The target is a 91-residue sequence from an HTH luxR-type domain-containing protein of Enterobacterales. The site is largely helical, with a hydrophobic stretch toward the C-terminus, an acidic side chain partway along, and an aromatic loop to one side.

Target sequence: MQAFFSYDFTPYREVFPELPDAQLKTFVLYGQFYKVENIALKLDISVTTVYEHLNRVKEKHNITSLFELRLMFSSRTECHLLRKIDALLNI

Starting design, a 90-residue minibinder: HSEEEEEEELEKEELELFLTAVKKLKVDGKSSNPEERKRKLRAVIALVNEYIIHYKELEKDPSVVDPKRVRFKIKIADFLKRFLLKKLKQ

Predicted structure:
Amino acid sequence: MQAFFSYDFTPYREVFPELPDAQLKTFVLYGQFYKVENIALKLDISVTTVYEHLNRVKEKHNITSLFELRLMFSSRTECHLLRKIDALLNI
Amino acid sequence: HSEEEEEEELEKEELELFLTAVKKLKVDGKSSNPEERKRKLRAVIALVNEYIIHYKELEKDPSVVDPKRVRFKIKIADFLKRFLLKKLKQ
């Protein structure tokens, strides 16, 4: 199983199946606390495009602030981790 | 309230919810085999260790906006690891 925090975005598709690929990649790096300018560099997109993707994620989840967006990322990834642990323990 | 104070209170709430969820994990399982239970706990602890290692790497990354938040994620995962280690030793 690949780790959550490499540039392998595959595990995060399970956590956020509702997000298209470009939005997912931007949001995951944002949730991992990367600076916006570094997200833009890593994904080879503009800073404006990074904010457009994050706004689309906010709209989809009825979130009004970027802090709430990071909190939602944390909550869902933590919940997903605990579900995975519970499944492993009950095999 | 300042933005920083609001974020600290939400972080505290996140920790409390996580601790509550951890205590609800059925770590004893329904297996009657103590060796299988230990094997499962070790596999889960290894998964949590991978999570900790990755956040420790992020803590060192100068591209990270808020290493304080990364350290908080490490703290949460370390609590989970200690809880699981305690169950392994029972």
């Amino acid at each position: 199983m690949q780790a959550f925090f490499s540039y392998d975005f595959t595990p995060y598709r399970e956590v956020f199946p509702e997000l298209p690929d470009a939005q997912l990649k931007t949001f995951v790096l944002y949730g991992q606390f990367y600076k916006v300018e570094n997200i833009a560099l890593k994904l080879d997109i503009s800073v404006t495009t990074v904010y457009e993707h994050l706004n689309r994620v906010k709209e989809k989840h009825n979130i009004t602030s970027l802090f709430e967006l990071r909190l939602m990322f944390s909550s869902r990834t933590e919940c997903h981790l605990l579900r995975k642990i519970d499944a492993l323990l009950n095999i | 309230h300042s933005e920083e104070e609001e974020e600290e209170e939400l972080e505290k709430e996140e920790l409390e919810l996580f601790l509550t969820a951890v205590k609800k994990l059925k770590v004893d399982g329904k297996s009657s085999n103590p060796e299988e239970r230990k094997r499962k706990l070790r596999a889960v602890i290894a998964l949590v260790n991978e999570y900790i290692i990755h956040y420790k790497e992020l803590e060192k990354d100068p591209s990270v906006v808020d290493p304080k938040r990364v350290r908080f994620k490490i703290k949460i995962a370390d609590f989970l690891k200690r809880f699981l280690l305690k169950k392994l030793k029972q």

The binder's first helix lies against target Phe67, Leu71, Glu78 and Leu82, and its second runs along target Leu81 to Leu89. The following loop and third helix meet target Phe33, with the third helix also reaching Glu78. Each trial is compared with the reference, the best design so far. All structures and binding effects here are computed, and none was measured.

What happens with Glu14Asn and Leu80Met in the binder's first and third helices?

Result: The pair is predicted to weaken binding, and the starting design remains the reference. Asn14 replaces a like-charge encounter with target Glu78 by a hydrogen bond, which looks favorable. However, Leu80 rested against target Leu82, whereas Met80 only grazes target Ile85. That lost packing may outweigh the new bond, though neither substitution is tested alone.

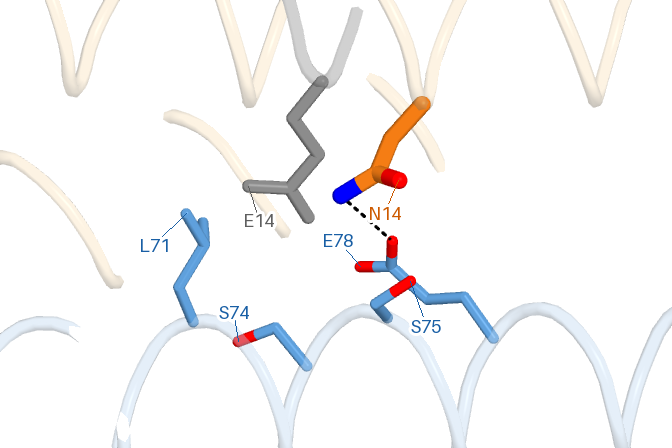
Glu14Asn near target Leu71, Ser74, Ser75 and Glu78, with the old side chain gray, the new one orange and target residues blue. These views use one predicted model apiece and draw its polar contacts as dashes; some don't hold up in repeat predictions, and the text doesn't count them.

What does reversing a charge with Glu6Lys do?

Result: Predicted binding is about the same, so the substitution is not kept. Glu6, in the first helix, has no lasting contact with the target. Lys6 reaches target Phe67, but this extra touch apparently adds little.

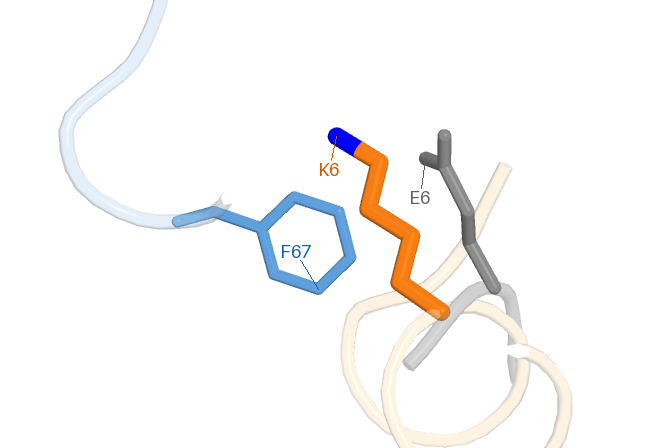
Glu6Lys beside target Phe67.

How do Glu11Leu and Glu14Gln fare together in the first helix?

Result: They are predicted to strengthen binding, and this design becomes the reference. Glu11 had no stable partner, while Leu11 sets a hydrophobic side chain against target Phe67. Gln14 removes the negative charge beside target Glu78, hydrogen-bonds to it instead, and lies against target Leu71 and Ser75. Both changes make chemical sense, and the credit belongs to the pair.

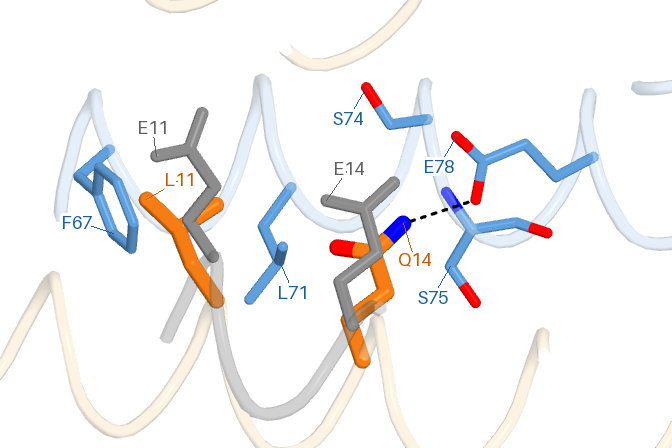
Glu11Leu and Glu14Gln with target Phe67, Leu71, Ser75 and Glu78.

What about Ala21Arg, farther along that helix?

Result: This substitution is predicted to weaken binding and is dropped. Ala21 hardly reaches target Leu82, and Arg21 makes fuller contact. Elsewhere, binder Leu47 loses target Lys84 and binder Val64 loses target Tyr34. The longer side chain may shift the fit in this design, at a cost beyond its own position.

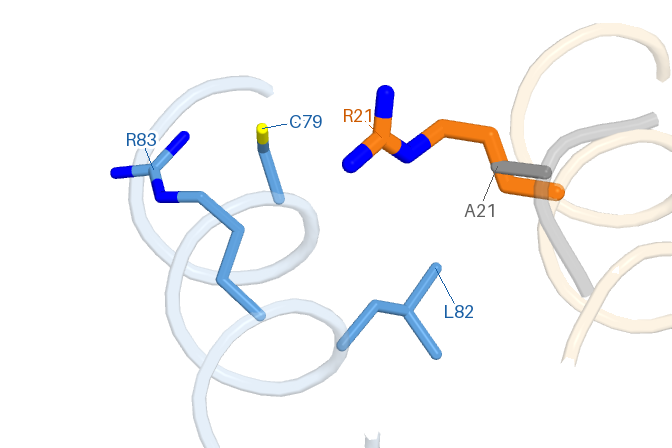
Ala21Arg near target Cys79, Leu82 and Arg83.

What follows from Ser63Ala, in the loop between the second and third helices?

Result: The prediction shows no real change in binding, and Ser63 stays. Both residues sit against target Tyr34 and Asn38 and make backbone hydrogen bonds with target Lys35 and Asn38. These bonds survive without the serine hydroxyl, which probably explains the tolerance.

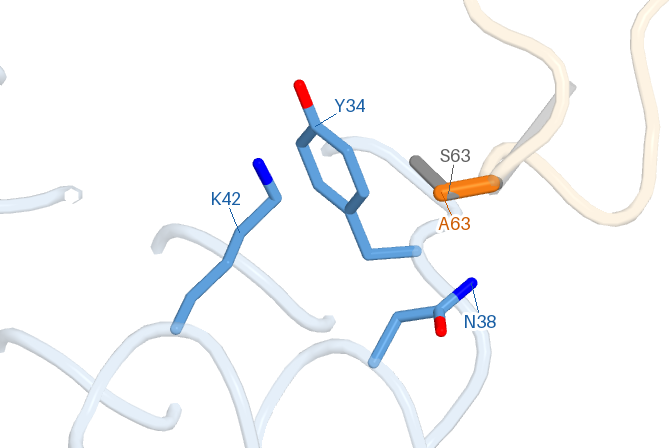
Ser63Ala with target Tyr34, Asn38 and Lys42.

How does the binder respond to Asp28Asn and Lys40Arg?

Result: Together they are predicted to weaken binding sharply, and neither is kept. Loop position 28 has no regular target contact in either form. In the second helix, Arg40 preserves the lysine's contacts with target Leu89 and Ile91 and adds a hydrogen bond to the Leu89 backbone. Yet binder Gln14 loses its bond to target Glu78, Leu10 loses target Leu71, and Leu47 loses target Lys84. These distant losses may matter more than the local gain.

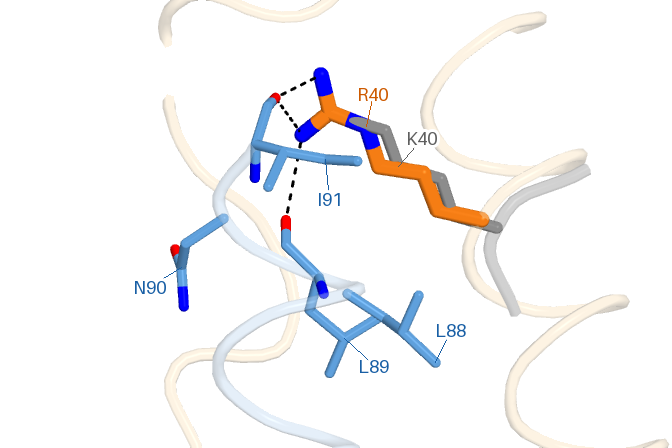
Lys40Arg beside target Leu88, Leu89, Asn90 and Ile91.

What does Gln14Met do to the first helix's fit?

Result: It is predicted to weaken binding greatly and is rejected. Gln14 touched target Leu71 and Ser75 and hydrogen-bonded to target Glu78. The variant cannot be placed on the target reliably, so its contacts are unknown. Methionine is similar in size but has no amide to donate that bond, suggesting that polarity matters here.

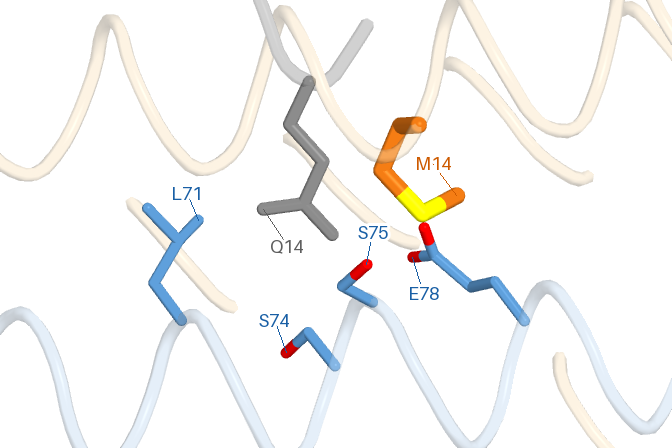
Gln14Met, with the variant laid onto the earlier design's pose, near target Leu71, Ser75 and Glu78.

What comes of shortening a second-helix side chain with Val44Ala?

Result: The smaller residue is predicted to strengthen binding, giving a new reference. Val44 contacted target Ile85, Leu88 and Leu89, while Ala44 keeps only Ile85. Binder Leu25 gains target Asp86 and Leu80 gains target Leu81, although other contacts disappear, including binder Val27 with target Leu89. Alanine favors helices more than valine does and may let the surfaces settle better, but the contacts alone do not explain the gain.

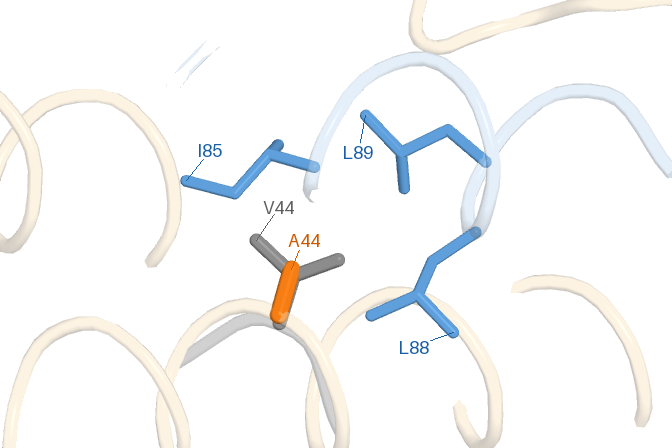
Val44Ala facing target Ile85, Leu88 and Leu89.

What is the effect of His54Ser with Arg69Val?

Result: The combination is predicted to weaken binding severely and is discarded. In the second helix, His54 hydrogen-bonded to target Gln32, which Ser54 no longer holds. In the third, Arg69 spanned target Phe33 and Phe67, while Val69 reaches only Phe33. Binder Val70 also loses Phe33. A new bond from binder Tyr55 to Gln32 apparently does not compensate, and either shortened side chain could contribute.

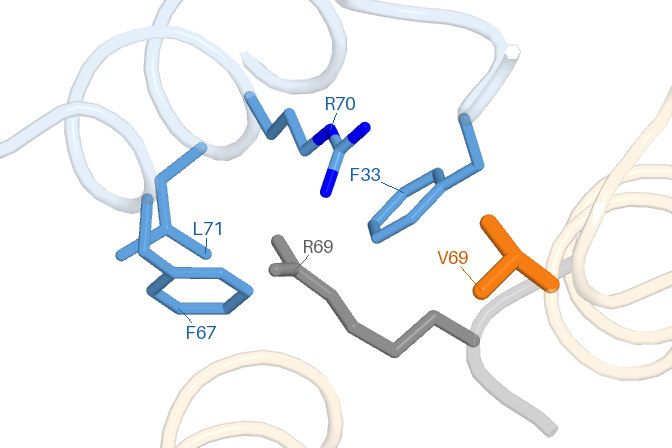
Arg69Val near target Phe33, Phe67, Arg70 and Leu71.

And Arg69Leu by itself?

Result: This too is predicted to weaken binding, though less severely, and Arg69 stays. Like valine, leucine keeps target Phe33 but loses target Phe67. Arginine's length, and perhaps the attraction between its positive charge and aromatic rings, seems to suit this spot better than a compact hydrophobic group.

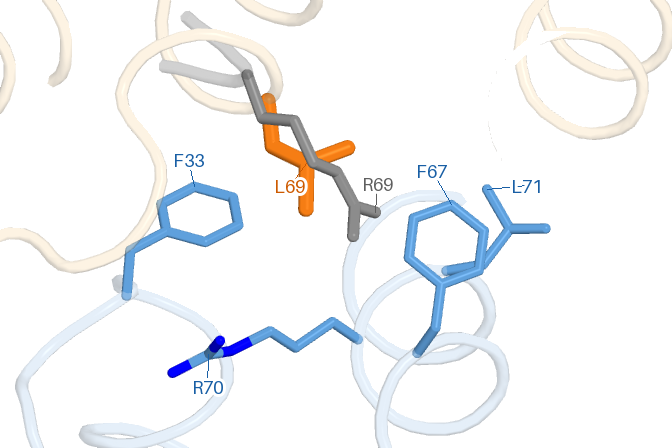
Arg69Leu with target Phe33 and Phe67.

What happens with Glu3Asp, near the binder's N-terminus?

Result: Binding is predicted to be essentially unchanged, and the reference stands. Neither residue makes a steady contact with the target, and the charge is the same, so there is little reason to expect a difference.

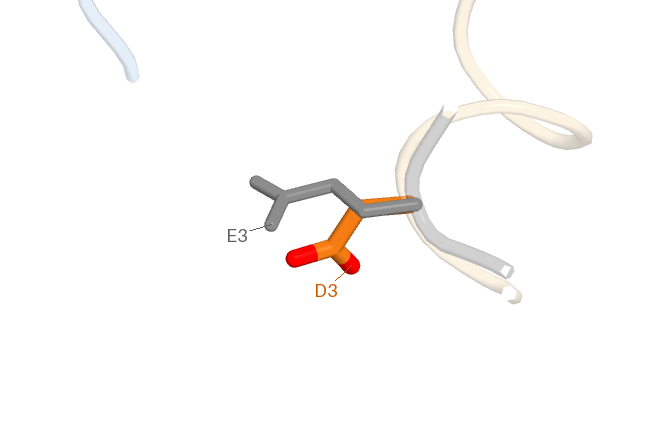
Glu3Asp, with no target residue close enough to be drawn.

How does Glu7Thr fare, one helical turn along?

Result: Threonine is predicted to weaken binding and is not adopted. Both Glu7 and Thr7 lie against target Phe67, so the contacts offer no clear explanation. Losing the negative charge or glutamate's stronger helix preference could play a part.

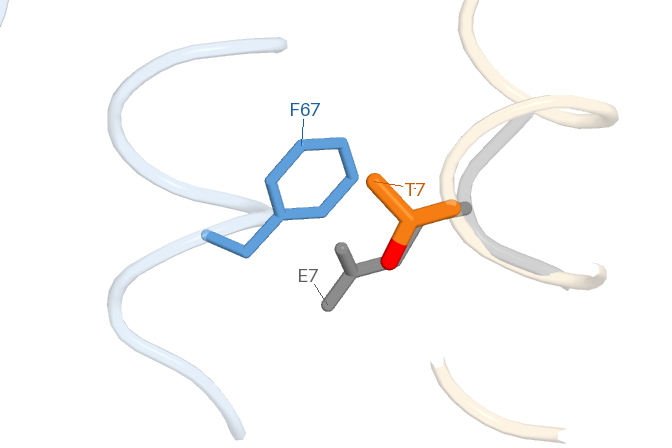
Glu7Thr beside target Phe67.

What do Leu10Tyr and Asp61Glu do together?

Result: They are predicted to weaken binding by a wide margin, so both are dropped. Tyr10 meets target Phe67 and Leu71, as leucine did, and loop position 61 only brushes target Tyr34 in either form. Binder Val64, however, loses target Phe33 and Tyr34, while Tyr51 and Tyr55 gain hydrogen bonds to the target. The bulkier ring or the longer loop residue may disturb the fit, and this trial cannot separate them.

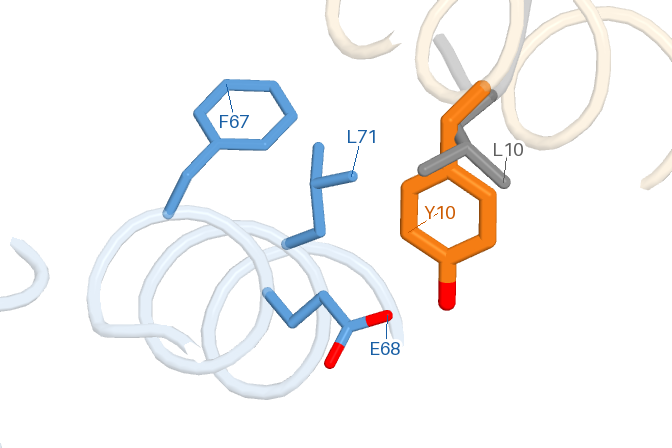
Leu10Tyr near target Phe67, Glu68 and Leu71.

What about a hydrophobic residue at position 7, with Glu7Leu?

Result: Leucine is also predicted to weaken binding, leaving Glu7 in place. Leu7 retains the contact with target Phe67, but binder Leu11 and Arg69 both lose that ring, and Val70 loses target Phe33. Since leucine forms helices readily, helix preference cannot explain both replacements. Glutamate's charge or shape may help organize this corner.

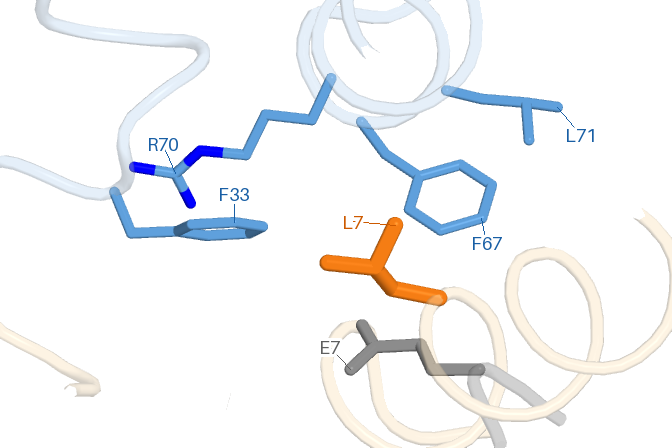
Glu7Leu, with the old binder laid onto the new pose, near target Phe33, Phe67, Arg70 and Leu71.

What does Ala43Lys do in the second helix?

Result: It leaves predicted binding about level and is not carried forward. Ala43 scarcely meets target Leu88, whereas the longer Lys43 lies against it. As at position 6, a contact from a flexible lysine seems to be worth little.

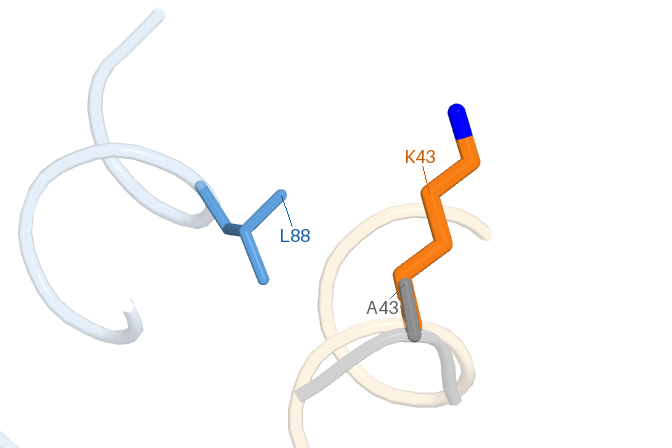
Ala43Lys beside target Leu88.

How do Leu11Phe and Lys26Met work out?

Result: This pair is predicted to weaken binding, and the reference is retained. Phe11 extends the leucine's contact with target Phe67 to target Phe33 and Leu71. In the loop, Met26 rests on target Leu89, where lysine only skimmed Asp86, Leu89 and Asn90. Meanwhile, binder Gln14 trades its packing against Leu71 for a bond to that residue's backbone, and binder Leu80 loses target Leu81. The added hydrophobic contacts may come at the expense of existing ones.

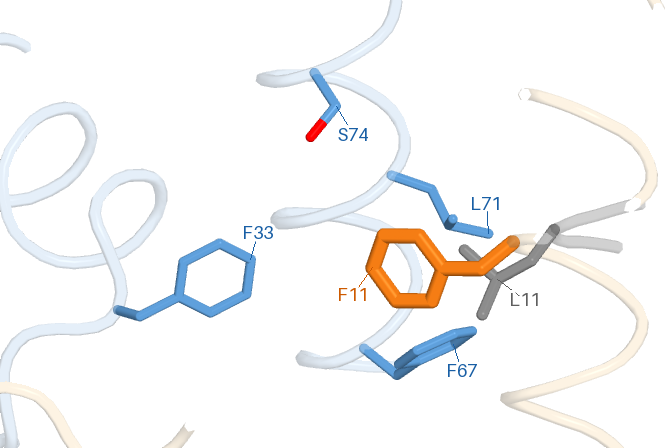
Leu11Phe among target Phe33, Phe67, Leu71 and Ser74.

What happens when Ala21Arg is paired with Val64Ile?

Result: No clear shift in binding is predicted, and neither is kept. Arg21 again reaches target Leu82 more fully than alanine, and loop residue Ile64 keeps valine's contacts with target Phe33 and Tyr34. The earlier penalty for Arg21 does not appear, but the reference now carries Ala44, so Ile64 cannot be credited with offsetting it.

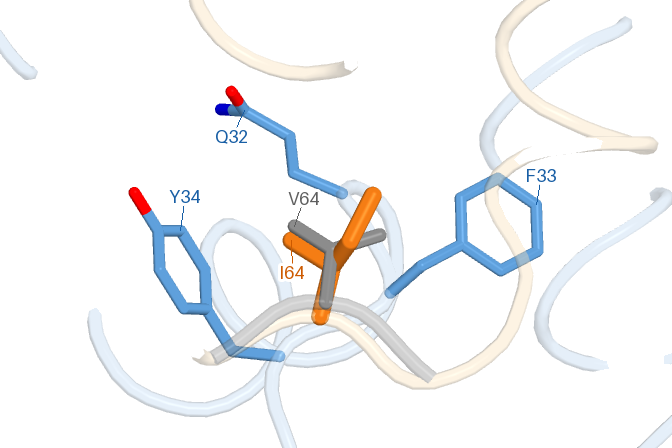
Val64Ile near target Gln32, Phe33 and Tyr34.

And Val64Ile with Leu41Thr?

Result: Predicted binding is again much the same, and the reference holds. Ile64 still meets target Phe33 and Tyr34. In the second helix, Thr41 gives up most of leucine's contact with target Leu89, while binder Val27 regains that residue and may make up the difference.

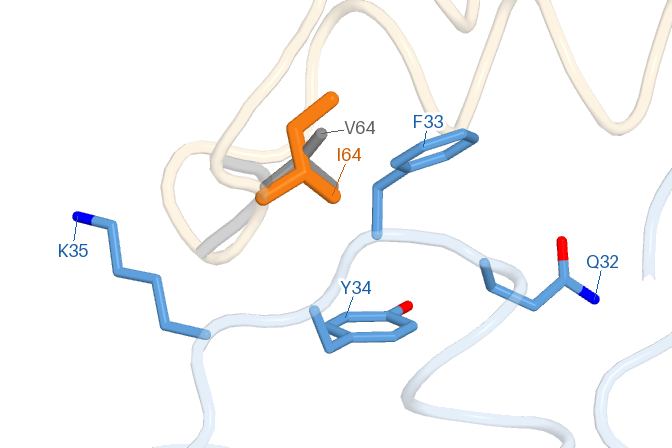
Val64Ile with target Gln32, Phe33, Tyr34 and Lys35.

The best design overall carries Glu11Leu, Glu14Gln and Val44Ala. It is predicted to bind far more strongly than the starting design, and its interface is modelled with confidence.

Final design: HSEEEEEEELLKEQLELFLTAVKKLKVDGKSSNPEERKRKLRAAIALVNEYIIHYKELEKDPSVVDPKRVRFKIKIADFLKRFLLKKLKQ

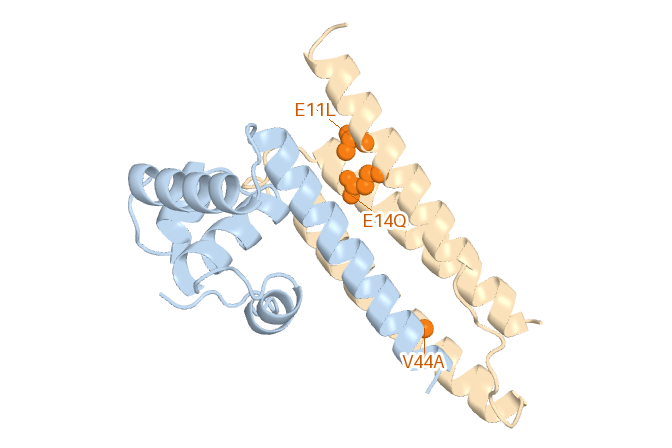
The whole final complex, with the target pale blue, the binder pale orange and the side chains that differ from the start as orange spheres.

For this target, the predictions favor moderately sized hydrophobic side chains around target Phe67 and Leu71, supplied by binder Leu10 and Leu11, with Glu7 retained beside them. Binder position 14 suits a neutral hydrogen-bond donor such as glutamine facing target Glu78, which also forms a salt bridge with binder Lys73. Position 69 favors a long arginine spanning target Phe33 and Phe67.

Along the target's C-terminal helix, binder Phe18, Leu47, Tyr51 and Leu80 provide hydrophobic cover, and position 44 does better with alanine than valine. Binder Lys40 bonds to the backbone of target Ile91. At the target's aromatic loop, binder His54 bonds to target Gln32, while binder residues 63 and 65 supply backbone hydrogen bonds. Alanine at 63 and isoleucine at 64 appear tolerated.

The predictions argue against methionine at 14, shorter hydrophobic residues at 69, and threonine or leucine at 7. Aromatic rings at 10 or 11, arginine at 40, serine at 54 and methionine at 80 also call for caution, though each was tried only in a pair. Longer side chains that merely add a touch bring no predicted benefit here, so a new contact is best judged alongside what it displaces.